# Designing a minibinder against a DUF4375 domain-containing protein

The target is a DUF4375 domain-containing protein from Bacteroidota.

Target sequence: MLMLTKYTSEIFDVLRRGQFICSNSPYEDIQRLYKILDDPSTFEDLYEYFYQINYILEQGNEYFYFSRTEKNVDLDRKLDIAFAWIDILVFFKTFDSSFDVGFRFSPSDVVNQLKNNADLKSKLDSFKKIGTDKKNYSERVKKIIEKLEKDNFIALENEISETYKVLSSFNYLKDIVASINIPEEVENEIPE

Starting binder sequence: MSEAVEEFDRLYKELQEAREKGDTKEQIQLLSKLFDMIQDSKEVRSYVTSDEFKFMVHALFNI

Predicted complex (target, then binder):
């Protein structure tokens, strides 16, 4: 009871903002909260506590979060969101095929490669939504990185070198994109 | 079968061949094109199976 109170508000403050508690966070306070949640007995107690106040504590692959109630959104809207993320994923895989949890990069490295990588330029130019209001590649890359950071899929690890690290919450993004059921419109023949 | 669906099937087979060869650049290029076809064509979107889409997502993440 008292131990739950000690760290419960810290966990709540992070998770209620829509952020993740990732095992590979560069922030020592987040790493500490992860280790607390990683104990199954503690997780069970916190799950029951947060459930009573209408928050669903979830465990993913090396990260924790509050799940969101899915709004009544049609398939076309879900696909638009998913394809915006797929654009970003293809872009970063084109930049470096090793892009995954724990990968480290700087915005300057991405922008420098755009000078000499036609495939990377072509992919960035093909974006339907993110960064399309910016005129130069540096600003477009910045917008993409800001979106990833705002949604807590990357974190700034070194301010001097401007080095970002891909967080374990990137696995959540993989799972969400993979969960889209495209054939729902195709596999169900409607008797008419 | 429409030209769009036939093109999708052809590129999907090429993706599987590129994966067998370990050709990372070709895999990414094919995946980019295949995802664009699903996004841009209702006919392709209605044709593609959930298993195919999940395979493509898995392939993208595990190149």
């Amino acid at each position: 009871m008292l131990m739950l109170t000690k760290y419960t508000s810290e966990i709540f403050d992070v998770l209620r903002r829509g952020q993740f508690i990732c095992s590979n966070s560069p922030y020592e306070d987040i790493q500490r909260l992860y280790k607390i949640l990683d104990d199954p007995s503690t997780f069970e107690d916190l799950y029951e506590y947060f459930y009573q106040i209408n928050y669903i504590l979830e465990q993913g692959n090396e990260y924790f979060y509050f799940s969101r109630t899915e709004k009544n959104v049609d398939l076309d809207r879900k696909l638009d969101i998913a394809f915006a993320w797929i654009d970003i994923l293809v872009f970063f895989k084109t930049f470096d095929s090793s892009f995954d949890v724990g990968f480290r990069f700087s915005p300057s490295d991405v922008v420098n490669q755009l000078k000499n990588n036609a495939d990377l330029k072509s992919k960035l130019d093909s974006f339907k939504k993110i960064g399309t209001d910016k005129k130069n590649y540096s600003e477009r890359v910045k917008k993409i990185i800001e979106k990833l950071e705002k949604d807590n899929f990357i974190a700034l690890e070194n301010e001097i070198s401007e080095t970002y690290k891909v967080l374990s919450s990137f696995n959540y993004l993989k799972d969400i994109v993979a969960s889209i059921n495209i054939p729902e419109e195709v596999e169900n023949e409607i008797p008419e | 079968m429409s030209e769009a669906v036939e093109e999708f099937d052809r590129l999907y087979k090429e993706l599987q061949e590129a994966r067998e060869k370990g050709d990372t650049k070709e895999q990414i290029q094919l995946l980019s094109k295949l995802f664009d076809m699903i996004q841009d064509s209702k006919e392709v979107r209605s044709y593609v199976t959930s298993d195919e889409f999940k395979f493509m997502v898995h392939a993208l993440f595990n190149i």

All structures and outcomes here are computed rather than measured, with each effect judged by comparing predicted interfaces.

## Helices 2 and 4 along the target's helices

Is the F61Y variant, mutated in binder helix 4, expected to bind less well than the starting design?

Result: No, comparable binding is expected. Like phenylalanine, tyrosine rests against target L89, F170 and K174 and forms a backbone hydrogen bond with K93. It adds hydrogen bonds to target W85 and the K174 backbone, which may only repay the cost of removing its hydroxyl from water. The starting design remains the running best.

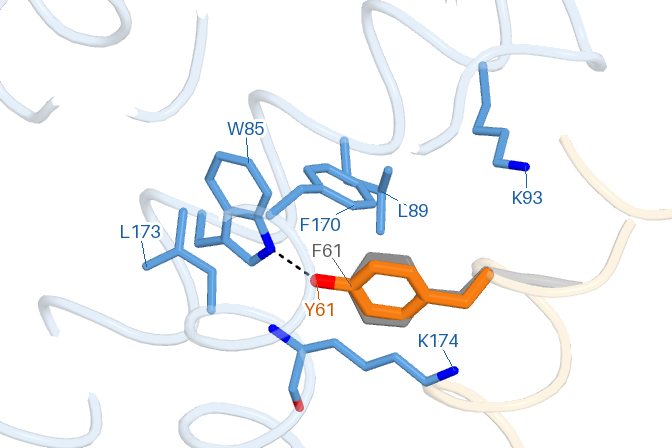
F61Y, with the old side chain in gray, the new one in orange, and target W85, L89, K93, F170, L173 and K174 in blue. The close-ups each come from a single predicted structure, whose polar contacts are dashed; only those that persist from model to model count as bonds in the text.

Does I28W, in binder helix 2, undermine what the running best does well?

Result: Yes, predicted binding is far worse. Isoleucine fits against target K93 and T94, whereas tryptophan keeps only K93. Binder L60 also loses target K93, and binder F61 loses target F170, suggesting that the bulky ring disturbs the seating of helix 4.

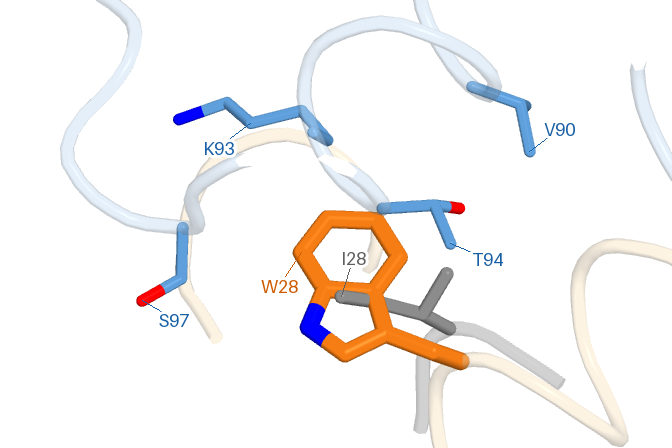
I28W beside target V90, K93, T94 and S97.

Is modelled binding enhanced by S50E, in binder helix 4?

Result: No, it is predicted to be essentially unaltered. Serine only grazes target N181, while the longer glutamate lies against it. That extra contact alone seems to be worth little.

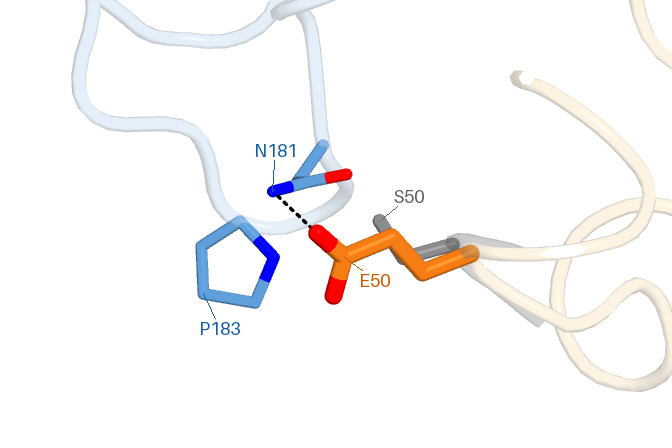
S50E beside target N181 and P183.

Is weaker binding expected from V48A, in a binder loop, combined with F53I and V57W in helix 4?

Result: No, similar binding is expected. A48 gives up light contact with target I182 and P183, and I53 meets target L79 in place of F83, I86 and I182. Where valine touched target V177 and A178, W57 spreads across A82, I86, L89, L173, K174 and V177 and hydrogen-bonds to the L173 backbone. The binder shifts, and gains may offset losses. None of these mutations is kept.

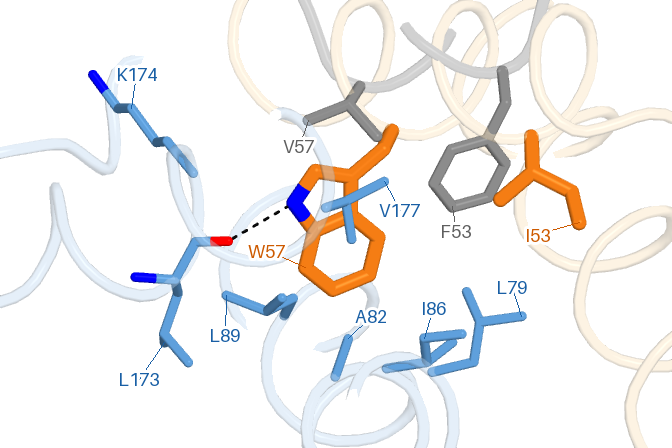
V57W and F53I among target L79, A82, I86, L89, L173, K174 and V177.

## Polar positions in helices 2 and 3

Does R45K, in binder helix 3, undermine the running best?

Result: No, it keeps pace in the prediction. Arginine forms a salt bridge with target D76 and leans on L79; lysine loses the bridge and merely brushes target L79 and I182. The bridge therefore appears dispensable.

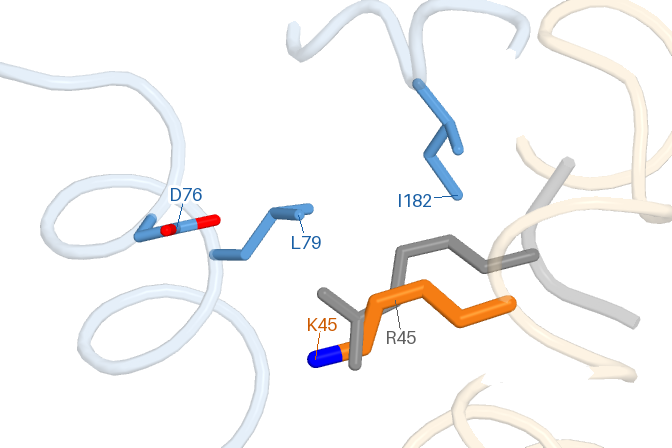
R45K beside target D76, L79 and I182.

Is predicted binding enhanced by D40Q, in binder helix 2?

Result: No, modelled binding is about the same. Aspartate pairs with target K128, while neutral glutamine finds no lasting partner. This salt bridge also seems to add little, perhaps because water competes for the charges.

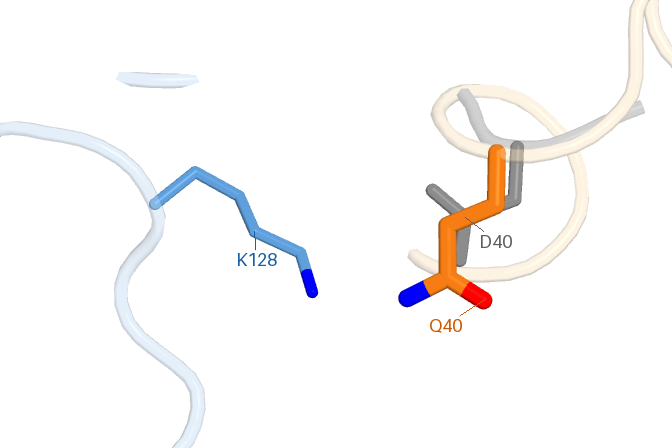
D40Q beside target K128.

Is the Q39I variant, mutated in binder helix 2, expected to bind less well than the running best?

Result: Yes, much weaker binding is expected. Glutamine lies against target F83, but the isoleucine variant cannot be placed reliably on the target, so its contacts offer no explanation. A branched, nonpolar side chain may be ill suited to a spot near the charged target residues D87 and K128.

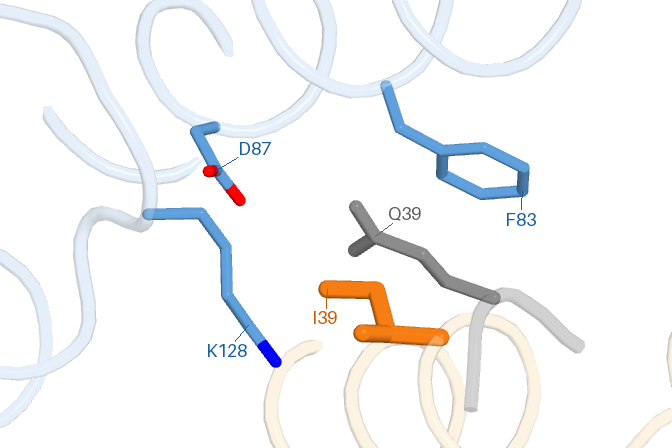
Q39I, overlaid on the earlier design's pose, with target F83, D87 and K128.

## The hydrophobic face of helices 2 and 4

Does F61M, in binder helix 4, undermine the running best?

Result: No, it is predicted to hold level. Methionine keeps target L89 and K174 but loses F170 and the hydrogen bond to K93, while binder F53 gains target I180. A flexible hydrophobic chain apparently substitutes for the ring. The starting design is still the running best.

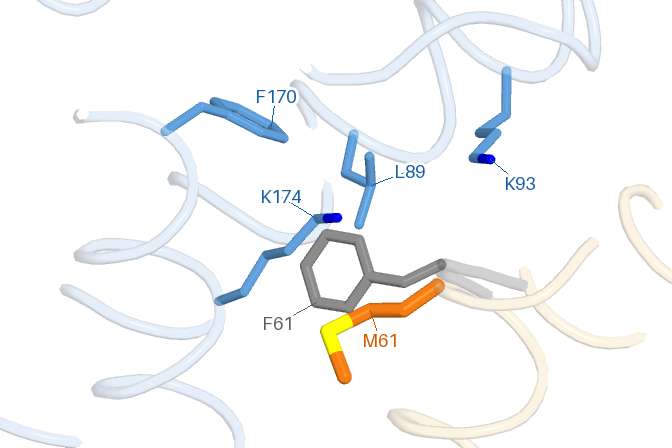
F61M beside target L89, K93, F170 and K174.

Is modelled binding enhanced by F53Y, in binder helix 4?

Result: Yes, predicted binding is enhanced, and this variant becomes the running best. The ring retains target F83 and I182, trades I86 for A178 and I180, and hydrogen-bonds to the V177 backbone. The hydroxyl plausibly anchors a ring that still suits its hydrophobic surroundings.

Changes elsewhere may contribute. Binder S32 gains target V90 and a hydrogen bond to K123, and binder V48 settles against target I182. Binder I28 and L60 lose target T94 and K93, respectively.

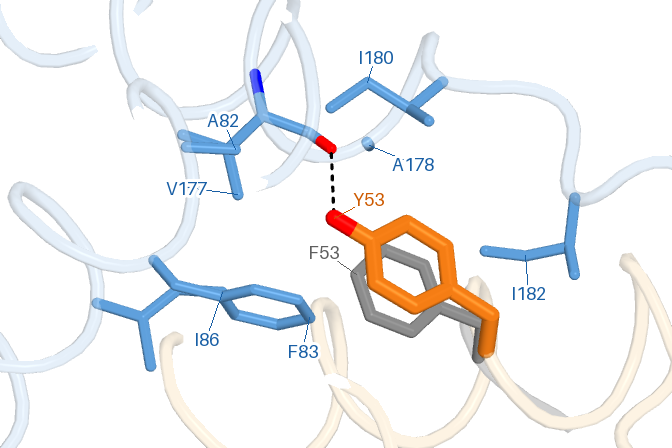
F53Y among target A82, F83, I86, V177, A178, I180 and I182.

Is weaker binding expected from I38E, in binder helix 2?

Result: Yes, far weaker binding is predicted. Isoleucine sits against target F83, and with glutamate no dependable binding arrangement emerges. The likely problem is exchanging a hydrophobic contact for a charge that is costly to bury against an aromatic ring.

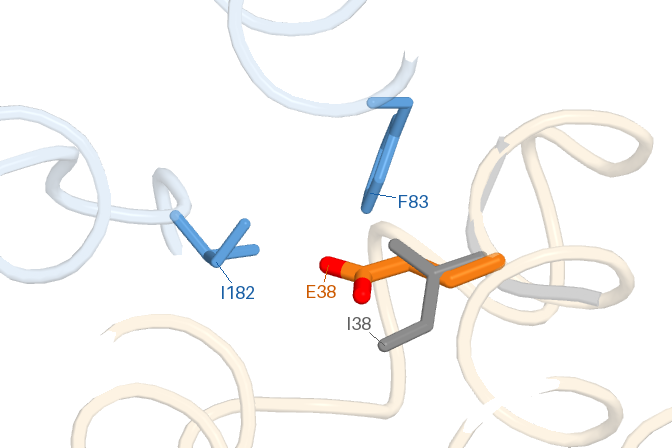
I38E, overlaid on the earlier design's pose, with target F83 and I182.

Does combining T24A in binder helix 2 with Y53F and V57A in helix 4 undermine the running best?

Result: No, computed binding keeps pace. Binder position 24 skims target S97 either way. F53 loses the backbone hydrogen bond and target A178 but touches F83, V177, I180 and I182. A57 retains only a trace of valine's contact with target V177 and none with A178.

Binder F61 gains target V177, while binder S32 and V48 lose target V90 and I182. The contacts do not clearly explain why reversing F53Y is tolerated here, though the accompanying mutations may compensate. The running best keeps Y53, T24 and V57.

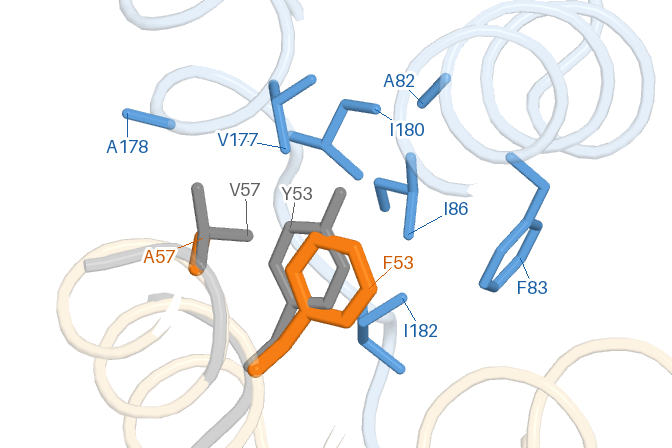
Y53F and V57A among target A82, F83, I86, V177, A178, I180 and I182.

## The target's loops and neighboring helices

Is computed binding enhanced by S50Q, in binder helix 4?

Result: Yes, it is predicted to improve, and S50Q joins F53Y in the running best. Serine at this stage hydrogen-bonds to the backbone of target I182. Glutamine bonds to the backbones of both I180 and I182 and lies along N181. Its amide can donate as well as accept hydrogen bonds, which may explain the contrast with glutamate, although S50E was tried without Y53.

Binder I28, Y53 and L60 also regain target T94, I86 and K93, respectively. Binder S32 loses target V90 and K123, and binder R45 loses its bridge to target D76.

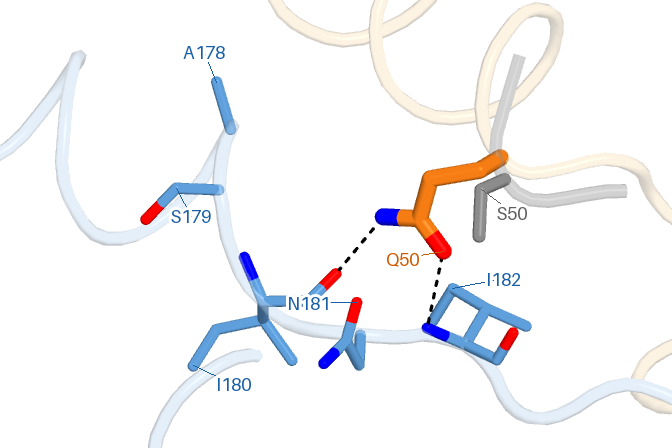
S50Q beside target A178, S179, I180, N181 and I182.

Is poorer binding expected from Q39R in binder helix 2, R45F in helix 3 and I63V at the C-terminus together?

Result: No, better binding is expected, and all three are carried forward. R39 keeps glutamine's contact with target F83, adds a salt bridge to D87 and a hydrogen bond to the S126 backbone, and reaches K128. It also lies near the like charges of target K123 and K128.

F45 presses against target L79, I182 and P183, a nonpolar patch that arginine only brushed. V63 grazes target K93 and S97, where isoleucine had no stable contact. Binder F35, Y53 and L60 lose target F83, A178 and L89, respectively. This variant alone cannot show which mutation matters.

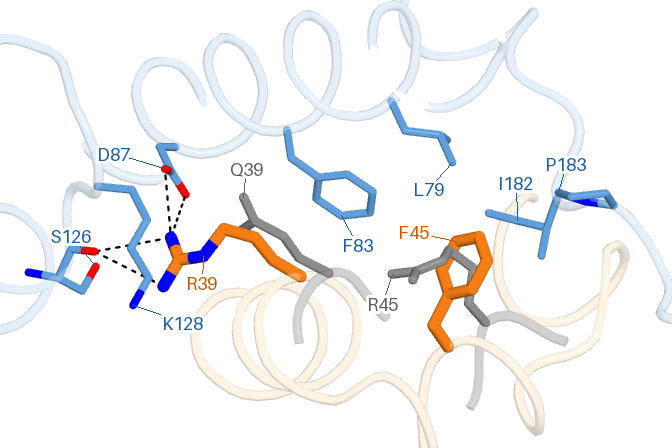
Q39R and R45F among target L79, F83, D87, S126, K128, I182 and P183.

Does the reversal R39Q, in binder helix 2, undermine the running best?

Result: No, it keeps pace in the prediction. Glutamine retains target F83 and replaces the salt bridge to D87 with a hydrogen bond, shedding the S126 and K128 contacts along with the nearby like charges. Arginine thus seems unnecessary for the preceding gain. The contacts point to R45F, though its effect is not separated from that of I63V. The running best retains R39.

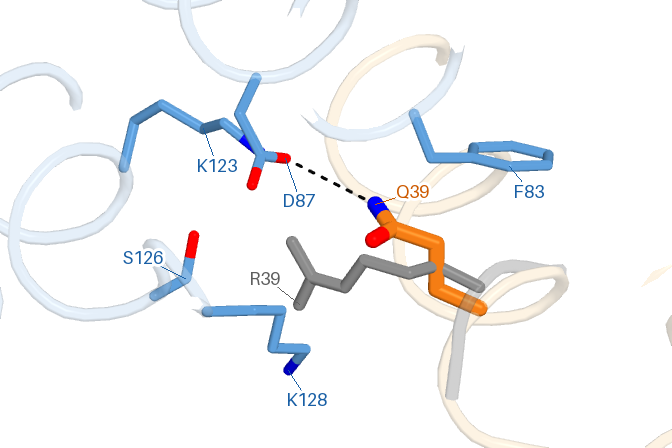
R39Q beside target F83, D87, K123, S126 and K128.

Is predicted binding enhanced by F61L, in binder helix 4?

Result: No, modelled binding is essentially unaltered. Phenylalanine touches target L89 and K174, and leucine only K174. Together with the tyrosine and methionine variants, this suggests a position that accepts various sizable, largely hydrophobic side chains. F61 stays.

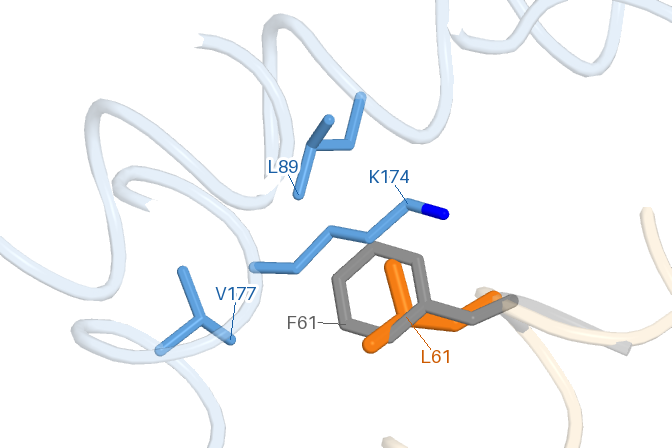
F61L beside target L89, K174 and V177.

Is weaker binding expected from S46L, in binder helix 3?

Result: No, comparable binding is predicted. Serine just reaches target E185, whereas leucine rests on V186. This hydrophobic contact may be too peripheral to matter, and the mutation is not kept.

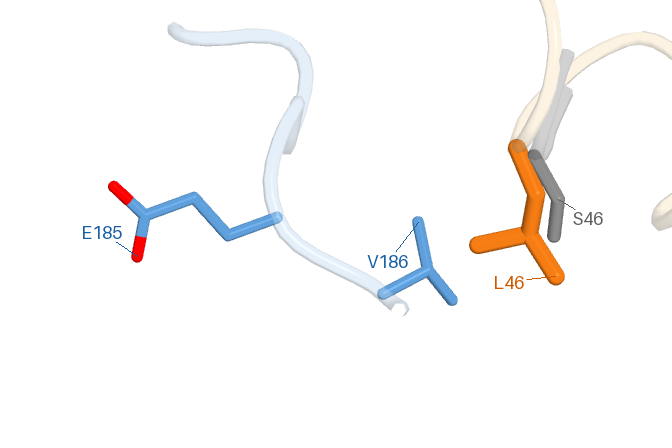
S46L beside target E185 and V186.

## What this target wants from a binder

The best design overall carries Q39R, R45F, S50Q, F53Y and I63V. It is predicted to bind far better than the start, with a confidently modelled interface.

Final binder sequence: MSEAVEEFDRLYKELQEAREKGDTKEQIQLLSKLFDMIRDSKEVFSYVTQDEYKFMVHALFNV

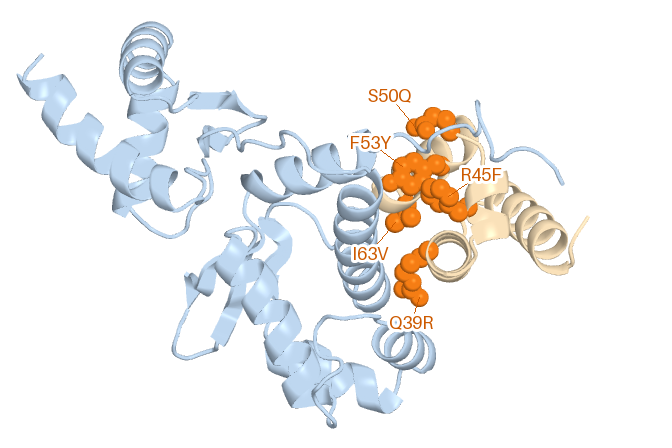
The final complex, with the target in pale blue, the binder in pale orange and side chains that differ from the start as orange spheres.

The predictions favor a hydrophobic face along the target's helices. Binder I28 meets target K93 and T94, F35 meets I86, I38 meets F83, V57 meets V177 and A178, L60 meets V90, and F61 meets L89 and K174. Position 61 also accepts tyrosine, methionine or leucine.

Around the target's V177 to P183 stretch, they favor side chains that hydrogen-bond to its backbone: glutamine at binder position 50 and tyrosine at 53, although phenylalanine at 53 holds level in one combination. A hydrophobic ring at binder position 45 probably helps too. At binder position 39, they favor a long polar side chain, glutamine or arginine, able to touch target F83 while engaging D87.

The predictions disfavor a bulky tryptophan at binder position 28, a negative charge at 38 and isoleucine at 39. Salt bridges from binder positions 39, 40 and 45 each appear dispensable, and added contacts do not by themselves ensure better predicted binding.